How does a small helical protein grip the face of a β-sheet? This site, on an antibiotic biosynthesis monooxygenase from Microbacteriaceae, mixes greasy and aromatic side chains with charged ones. Covering the greasy groups sheds water favorably, but burying a charge without a partner is costly.

The target sequence is: MFLTIARYTISAGNERTVLELVSELEAASREEEGCISFDAYLKTGDAQQLVLLERYESAAAFETHRASPHFERLVLGRIVPLLAARTVESFTLPEV

The starting binder, a 64-residue miniprotein that meets the target with two helices, is: GVHVDEENGVLYDEDGNPPESEDDFFRYLALALDFFASPEAFRDFSTRAYRNFRRRQRERARRR

Predicted starting complex, target first:
């Protein structure tokens, strides 16, 4: 399983807009064949901090996600300009 | 919130219950993110905790 953690620091005043865009991103990403799950979590008491936890069947499935029209349109075209910071970390979890 | 037992590589909810499904495991893991001071610490814990979770799930399935 390929796990990806995205941390968004949302620029002040853009919180609702980013949450709406992330909801659209979740819906589109969950339709990808290799996406196991895609979920967003808000930190209690901090509306600017958003964590996306993404599970893919493989690293190749994650690369397909990054190459998708919805990633380009939503993440690169709309979400990223509204963020003060963005980090993405990915690693393979062992199958037992 | 969630509780992190870093020494034993386990996650619990507020009531002391471990996750029962993969969805719950990863939800608990996402909620535990701020416990870890570095990406490396988070990755190392995640790897151990997922192994422990999968072992427990296999044992539960064997008893069903």
């Amino acid at each position: 399983m390929f796990l990806t953690i995205a941390r968004y620091t949302i620029s002040a005043g853009n919180e609702r807009t980013v949450l709406e865009l992330v909801s659209e991103l979740e819906a589109a990403s969950r339709e990808e064949e290799g996406c196991i799950s895609f979920d967003a979590y808000l930190k209690t008491g901090d509306a600017q901090q958003l964590v996306l936890l993404e599970r893919y069947e493989s690293a190749a499935a994650f690369e397909t996600h990054r190459a998708s029209p919805h990633f380009e349109r939503l993440v690169l075209g709309r979400i990223v300009p509204l963020l003060a910071a963005r980090t993405v970390e990915s690693f393979t979890l062992p199958e037992v | 919130g969630v509780h992190v037992d870093e020494e034993n590589g386990v996650l619990y909810d507020e009531d002391g219950n471990p996750p029962e499904s993969e969805d719950d495991f990863f939800r608990y893991l996402a909620l535990a993110l701020d416990f870890f001071a570095s990406p490396e610490a988070f990755r190392d814990f995640s790897t151990r905790a997922y192994r422990n979770f999968r072992r427990r799930q296999r044992e539960r399935a064997r008893r069903r």

All structures here are computed, and the effects on binding are estimates that no experiment has checked. Mutations are always in the binder, and each design is built on and compared with the best design so far.

The first design makes R43Y and R58Q in helix 2, where the arginines rest on target F91 and V96, respectively. It is expected to be a weaker binder. The tyrosine keeps the F91 contact and hydrogen-bonds to the backbone of target T92, but the glutamine only grazes V96, and binder S46 loses F91. Those losses may outweigh the new bond.

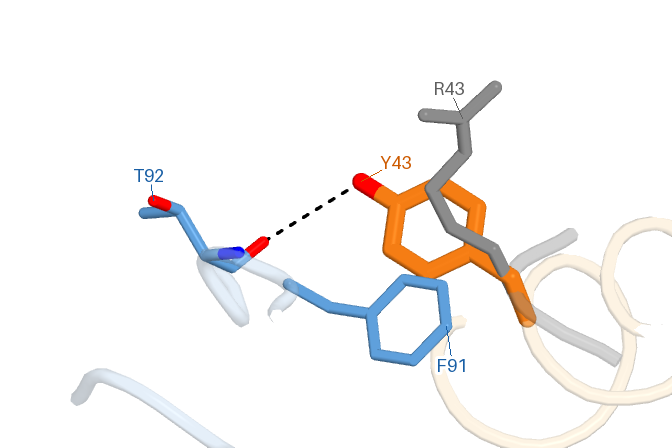
R43Y beside target F91 and T92, with the old side chain gray, the new one orange and target residues blue. These views use one predicted model apiece and draw its polar contacts as dashes; some don't hold up in repeat predictions, and the text doesn't count them.

Next come F26W and D34Q in helix 1. F26 nestles among target M1, L3, L53, R55 and L93, while D34 forms a salt bridge with target K43. The pair is expected to hurt. Tryptophan reaches the same neighbors, and glutamine trades the salt bridge for a hydrogen bond. Either extra bulk or lost charge could be responsible.

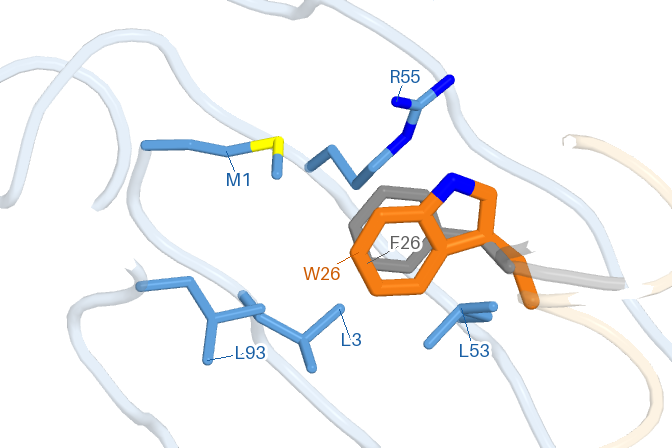
F26W among target M1, L3, L53, R55 and L93.

F26Q changes only the phenylalanine in that largely hydrophobic cluster. The result is a far poorer predicted binder, with no reliable placement on the target. A polar amide is probably a bad substitute for a ring that covers so much nonpolar surface.

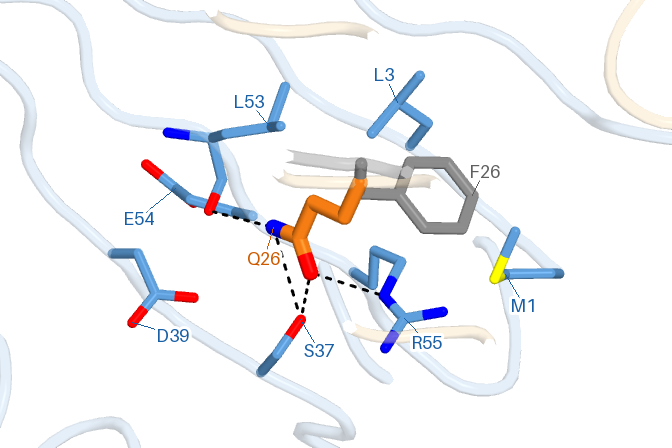
F26Q with nearby target residues, including M1, L3, L53 and R55.

F26Y adds a hydroxyl to the same ring, while A30F enlarges an alanine lying against target Y41 and L53. Together they are expected to hurt badly. No dependable bound arrangement emerges, so a buried hydroxyl and crowding at position 30 both remain possible causes.

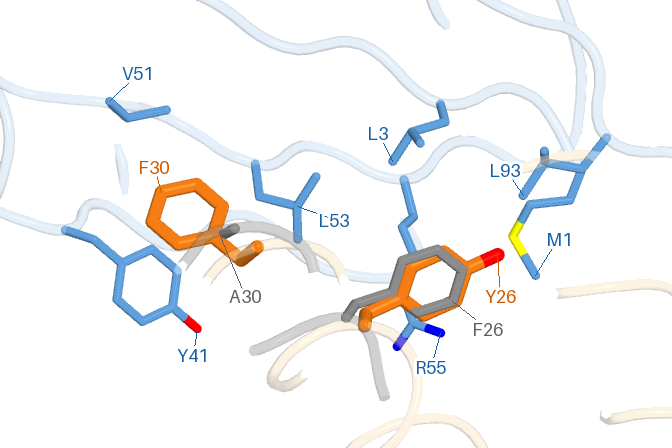
F26Y and A30F near target M1, L3, Y41, L53 and R55.

Y50W replaces a helix 2 tyrosine that leans on target L93. This design is expected to be a stronger binder. Tryptophan keeps L93, reaches target M1 and P94, and hydrogen-bonds to the P94 backbone. Binder R54 also gains a hydrogen bond to the backbone of target V96. The indole likely suits this spot because it offers both a broad face and an NH donor. Y50W is carried forward.

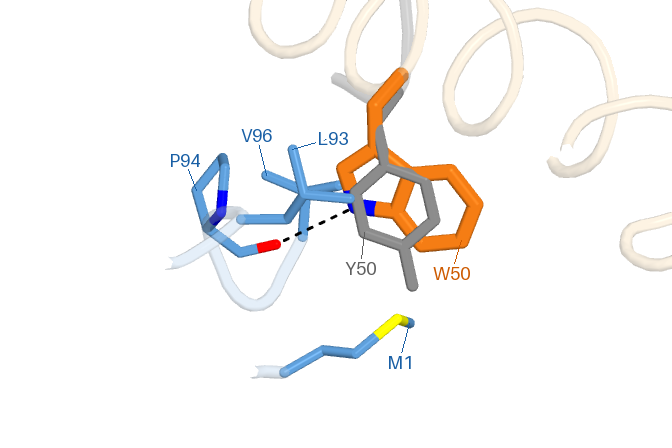
Y50W with target M1, L93, P94 and V96.

A30S and L31P alter the alanine on target Y41 and L53 and a leucine that just brushes target Y41 and L42. Predicted binding is much weaker, and the binder's position becomes uncertain. Proline may disrupt helix 1, though serine also brings polarity to a hydrophobic contact.

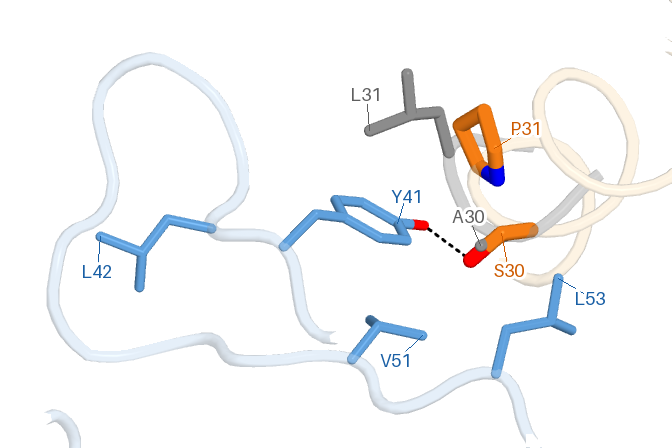
A30S and L31P near target Y41, L42, V51 and L53.

D34V comes with R43K. In the best design so far, D34 forms salt bridges with target R7 and K43, and binder R43 lies on target F91. This is a far poorer predicted binder. Valine still touches target K43 but cannot pair with a charge, while the new lysine keeps F91. The lost salt bridges are the likelier cause.

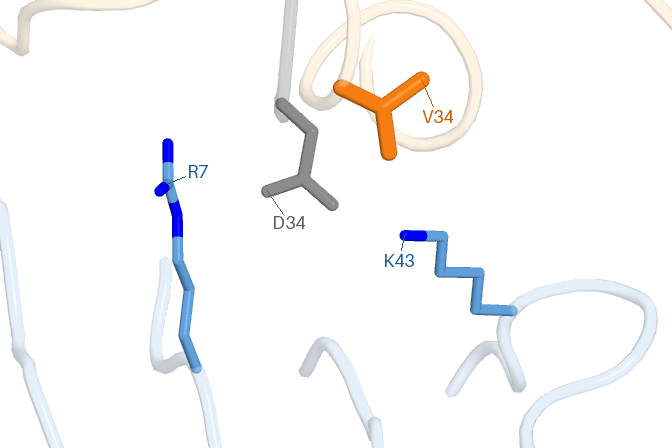
D34V beside target R7 and K43.

L31F changes the leucine skimming target Y41 and L42, and R55A trims a binder arginine with no lasting target contact. Predicted binding is about the same. Phenylalanine now settles against Y41, apparently for little net benefit, and the alanine stays out of the interface. Neither is kept.

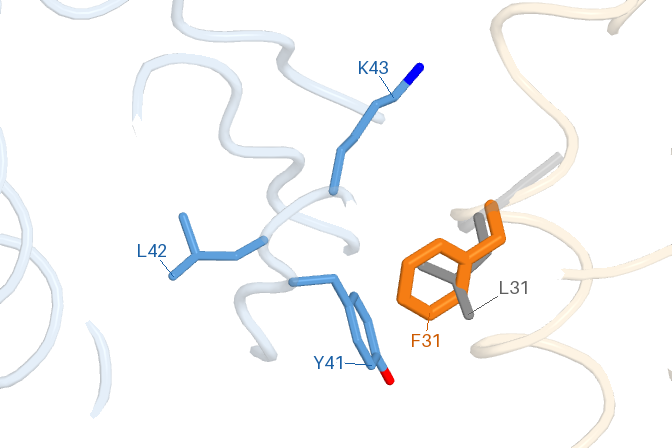
L31F near target Y41, L42 and K43.

E22S, F26Y and R27H arrive together. E22 pairs with target R55, F26 occupies the hydrophobic cluster, and R27 rests on target Y41. The trio is expected to hurt greatly, and the complex cannot be modeled with confidence. Both designs containing F26Y behave this way, which casts suspicion on the hydroxyl, but neither isolates it.

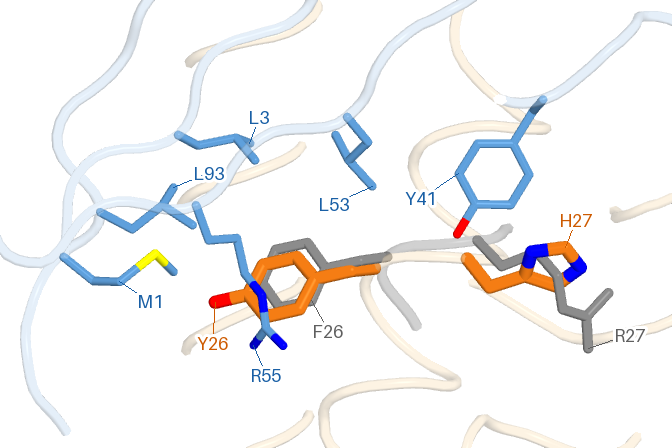
F26Y and R27H near target M1, L3, Y41, L53 and R55.

R43M alone replaces the arginine on target F91. It is expected to give a weaker binder. Methionine touches F91 too, so the contacts do not explain the drop, although losing the positive charge may matter.

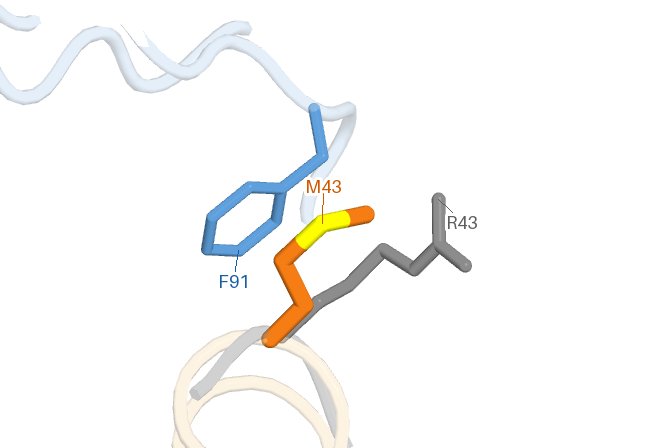
R43M beside target F91.

Another design combines L33V, S46T and R51V. L33 touches target I5, R7 and V51, S46 meets target F91, and R51 now lies against target P94. This is a better predicted binder. V33 retains only R7, T46 stays on F91, and binder V51 scarcely reaches target P94 and V96. The contacts offer no clear reason for the gain, and no single mutation can be credited. All three are carried forward.

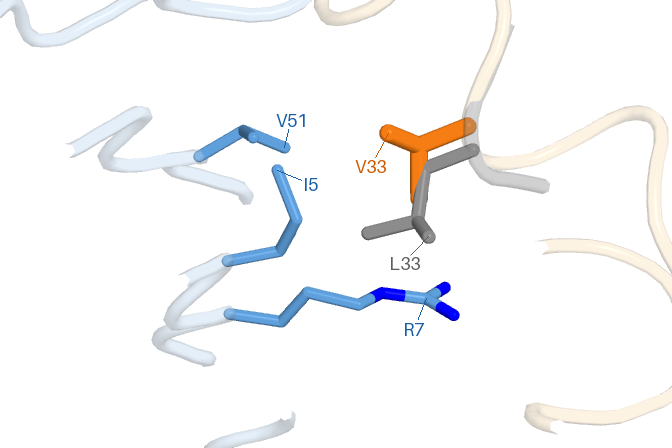
L33V with target I5, R7 and V51.

V33W and P39K change the new valine on target R7 and a proline on target E89. The design is expected to be a much weaker binder. Tryptophan contacts target I5 and R7, while lysine touches E89 without forming a salt bridge. The large ring may fit awkwardly, or proline may help shape the start of helix 2.

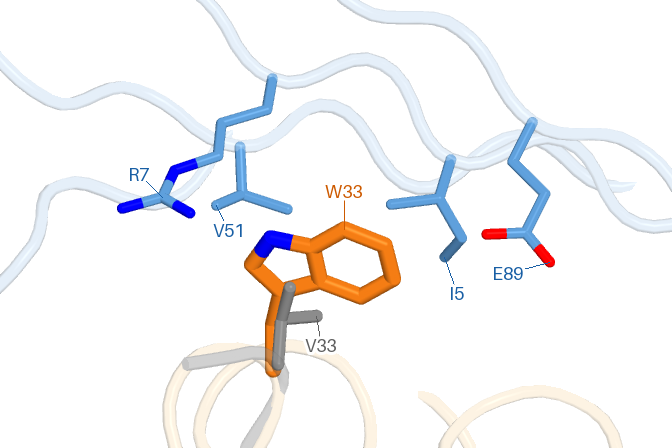
V33W among target I5, R7, V51 and E89.

D34W, F42N and R54Y span both helices. D34 pairs with target R7 and K43, F42 covers target I5 and F91, and R54 hydrogen-bonds to the backbone of target V96. The combination is expected to hurt severely. Tryptophan spreads over target K43, Q49, L50 and V51, but the salt bridges vanish, asparagine makes only glancing contacts, and tyrosine touches V96 without the hydrogen bond. Added packing apparently cannot repay those losses.

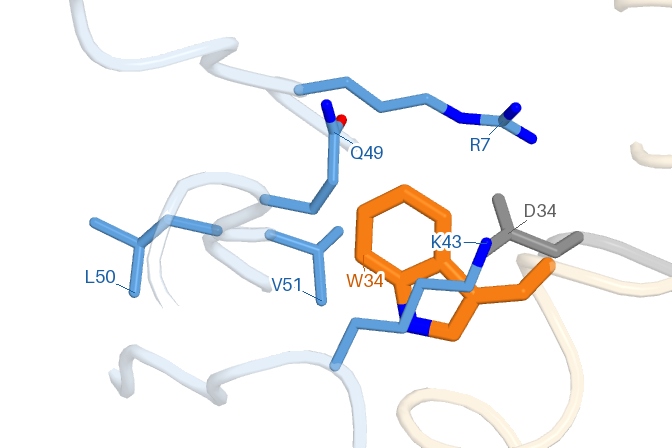
D34W with target R7, K43, Q49, L50 and V51.

R43K and V51L revisit the arginine on target F91 and the binder valine hovering near target P94 and V96. Predicted binding is essentially unchanged, and neither is kept. Lysine holds F91, and leucine makes fuller contact with P94 and V96. This fits a preference for positive charge at binder position 43, though the two effects could be canceling.

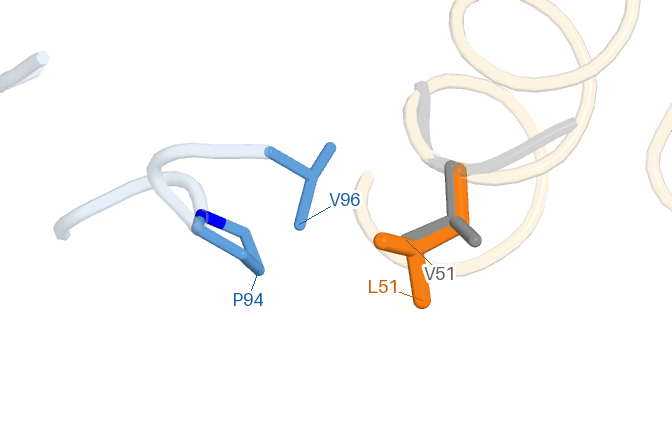
Binder V51L beside target P94 and V96.

R27M and F42L replace the arginine on target Y41 and the phenylalanine across target I5 and F91. The pair is expected to help. Methionine keeps Y41 and leucine keeps only I5, while binder L29 gains target L53 and binder V33 gains target V51. Helix 1 may sit more snugly on the sheet, through either mutation or both. Both join the best design so far.

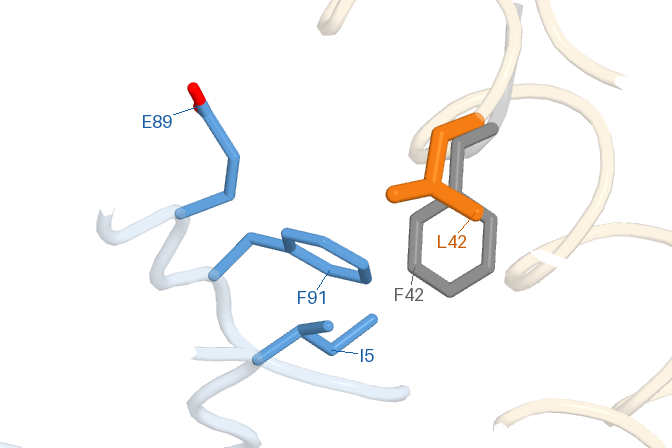
F42L near target I5, E89 and F91.

V33A and W50L shrink the valine on target R7 and V51 and the tryptophan on target M1, L93 and P94. The result is a far poorer predicted binder. Alanine hardly reaches the sheet, and leucine keeps only L93, losing the P94 hydrogen bond. New contacts elsewhere seem unable to compensate, consistent with the earlier gain from Y50W.

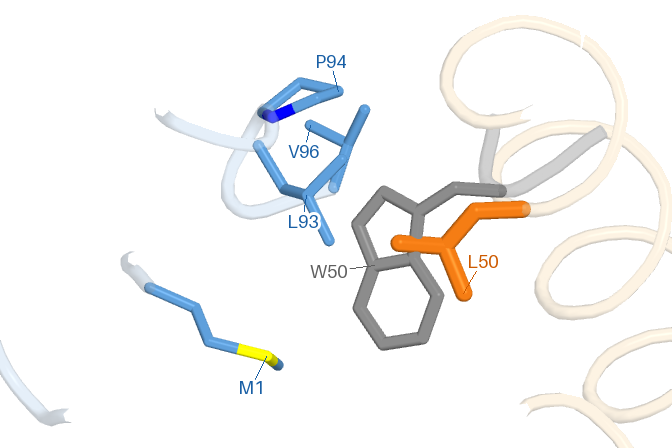
W50L with target M1, L93, P94 and V96.

T46R, V51I and R54W alter the threonine on target F91, the valine near target P94 and V96, and the arginine bonded to the V96 backbone. They are expected to make a much weaker binder. R46 reaches target L93 as well as F91, isoleucine only skims P94, and tryptophan touches V96 without the hydrogen bond. Binder L29 and L42 lose target L53 and I5, respectively, suggesting that the added bulk shifts the helices.

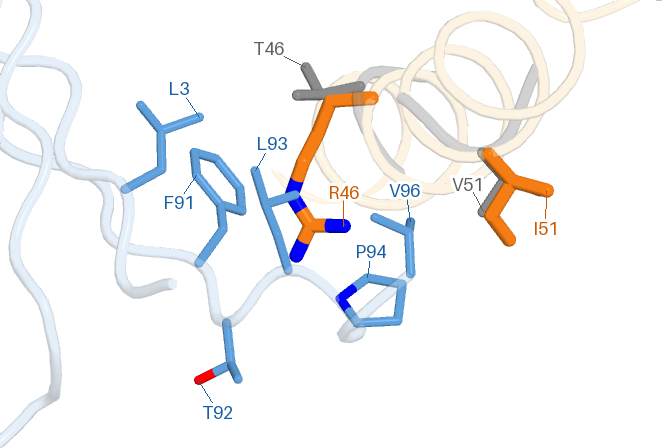
T46R and V51I near target F91, L93, P94 and V96.

The best design overall carries R27M, L33V, F42L, S46T, Y50W and R51V. It is a far better predicted binder than the start, with a confidently modeled interface.

Its sequence is: GVHVDEENGVLYDEDGNPPESEDDFFMYLALAVDFFASPEALRDFTTRAWVNFRRRQRERARRR

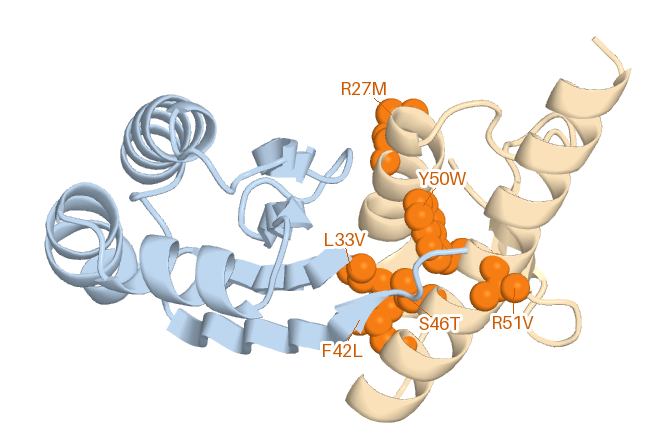
The final complex, with the target pale blue, the binder pale orange and side chains that differ from the start as orange spheres.

The predictions favor two aromatic anchors on the binder. Phenylalanine at 26 fills the patch around target M1, L3, L53 and L93, and tryptophan at 50 covers target M1, L93 and P94 while bonding to the backbone. Around them, the favored combination is modest in bulk: methionine at 27 and alanine at 30 on target Y41, valine at 33 by target R7, leucine at 42 on target I5, and threonine at 46 on target F91.

The best predicted binder also gives the target's polar groups partners. Acids at binder positions 22 and 23 face target R55, aspartate at 34 faces target K43, and arginines at 54 and 58 bond to the backbone of target V96. A long, positive side chain seems preferred at binder position 43. The predictions argue against a polar replacement at 26 and, less directly because the mutations come in groups, against removing the charge at 34, putting proline inside helix 1, or adding bulky side chains at 30, 33 and 46. Touching more of this target does not by itself improve predicted binding.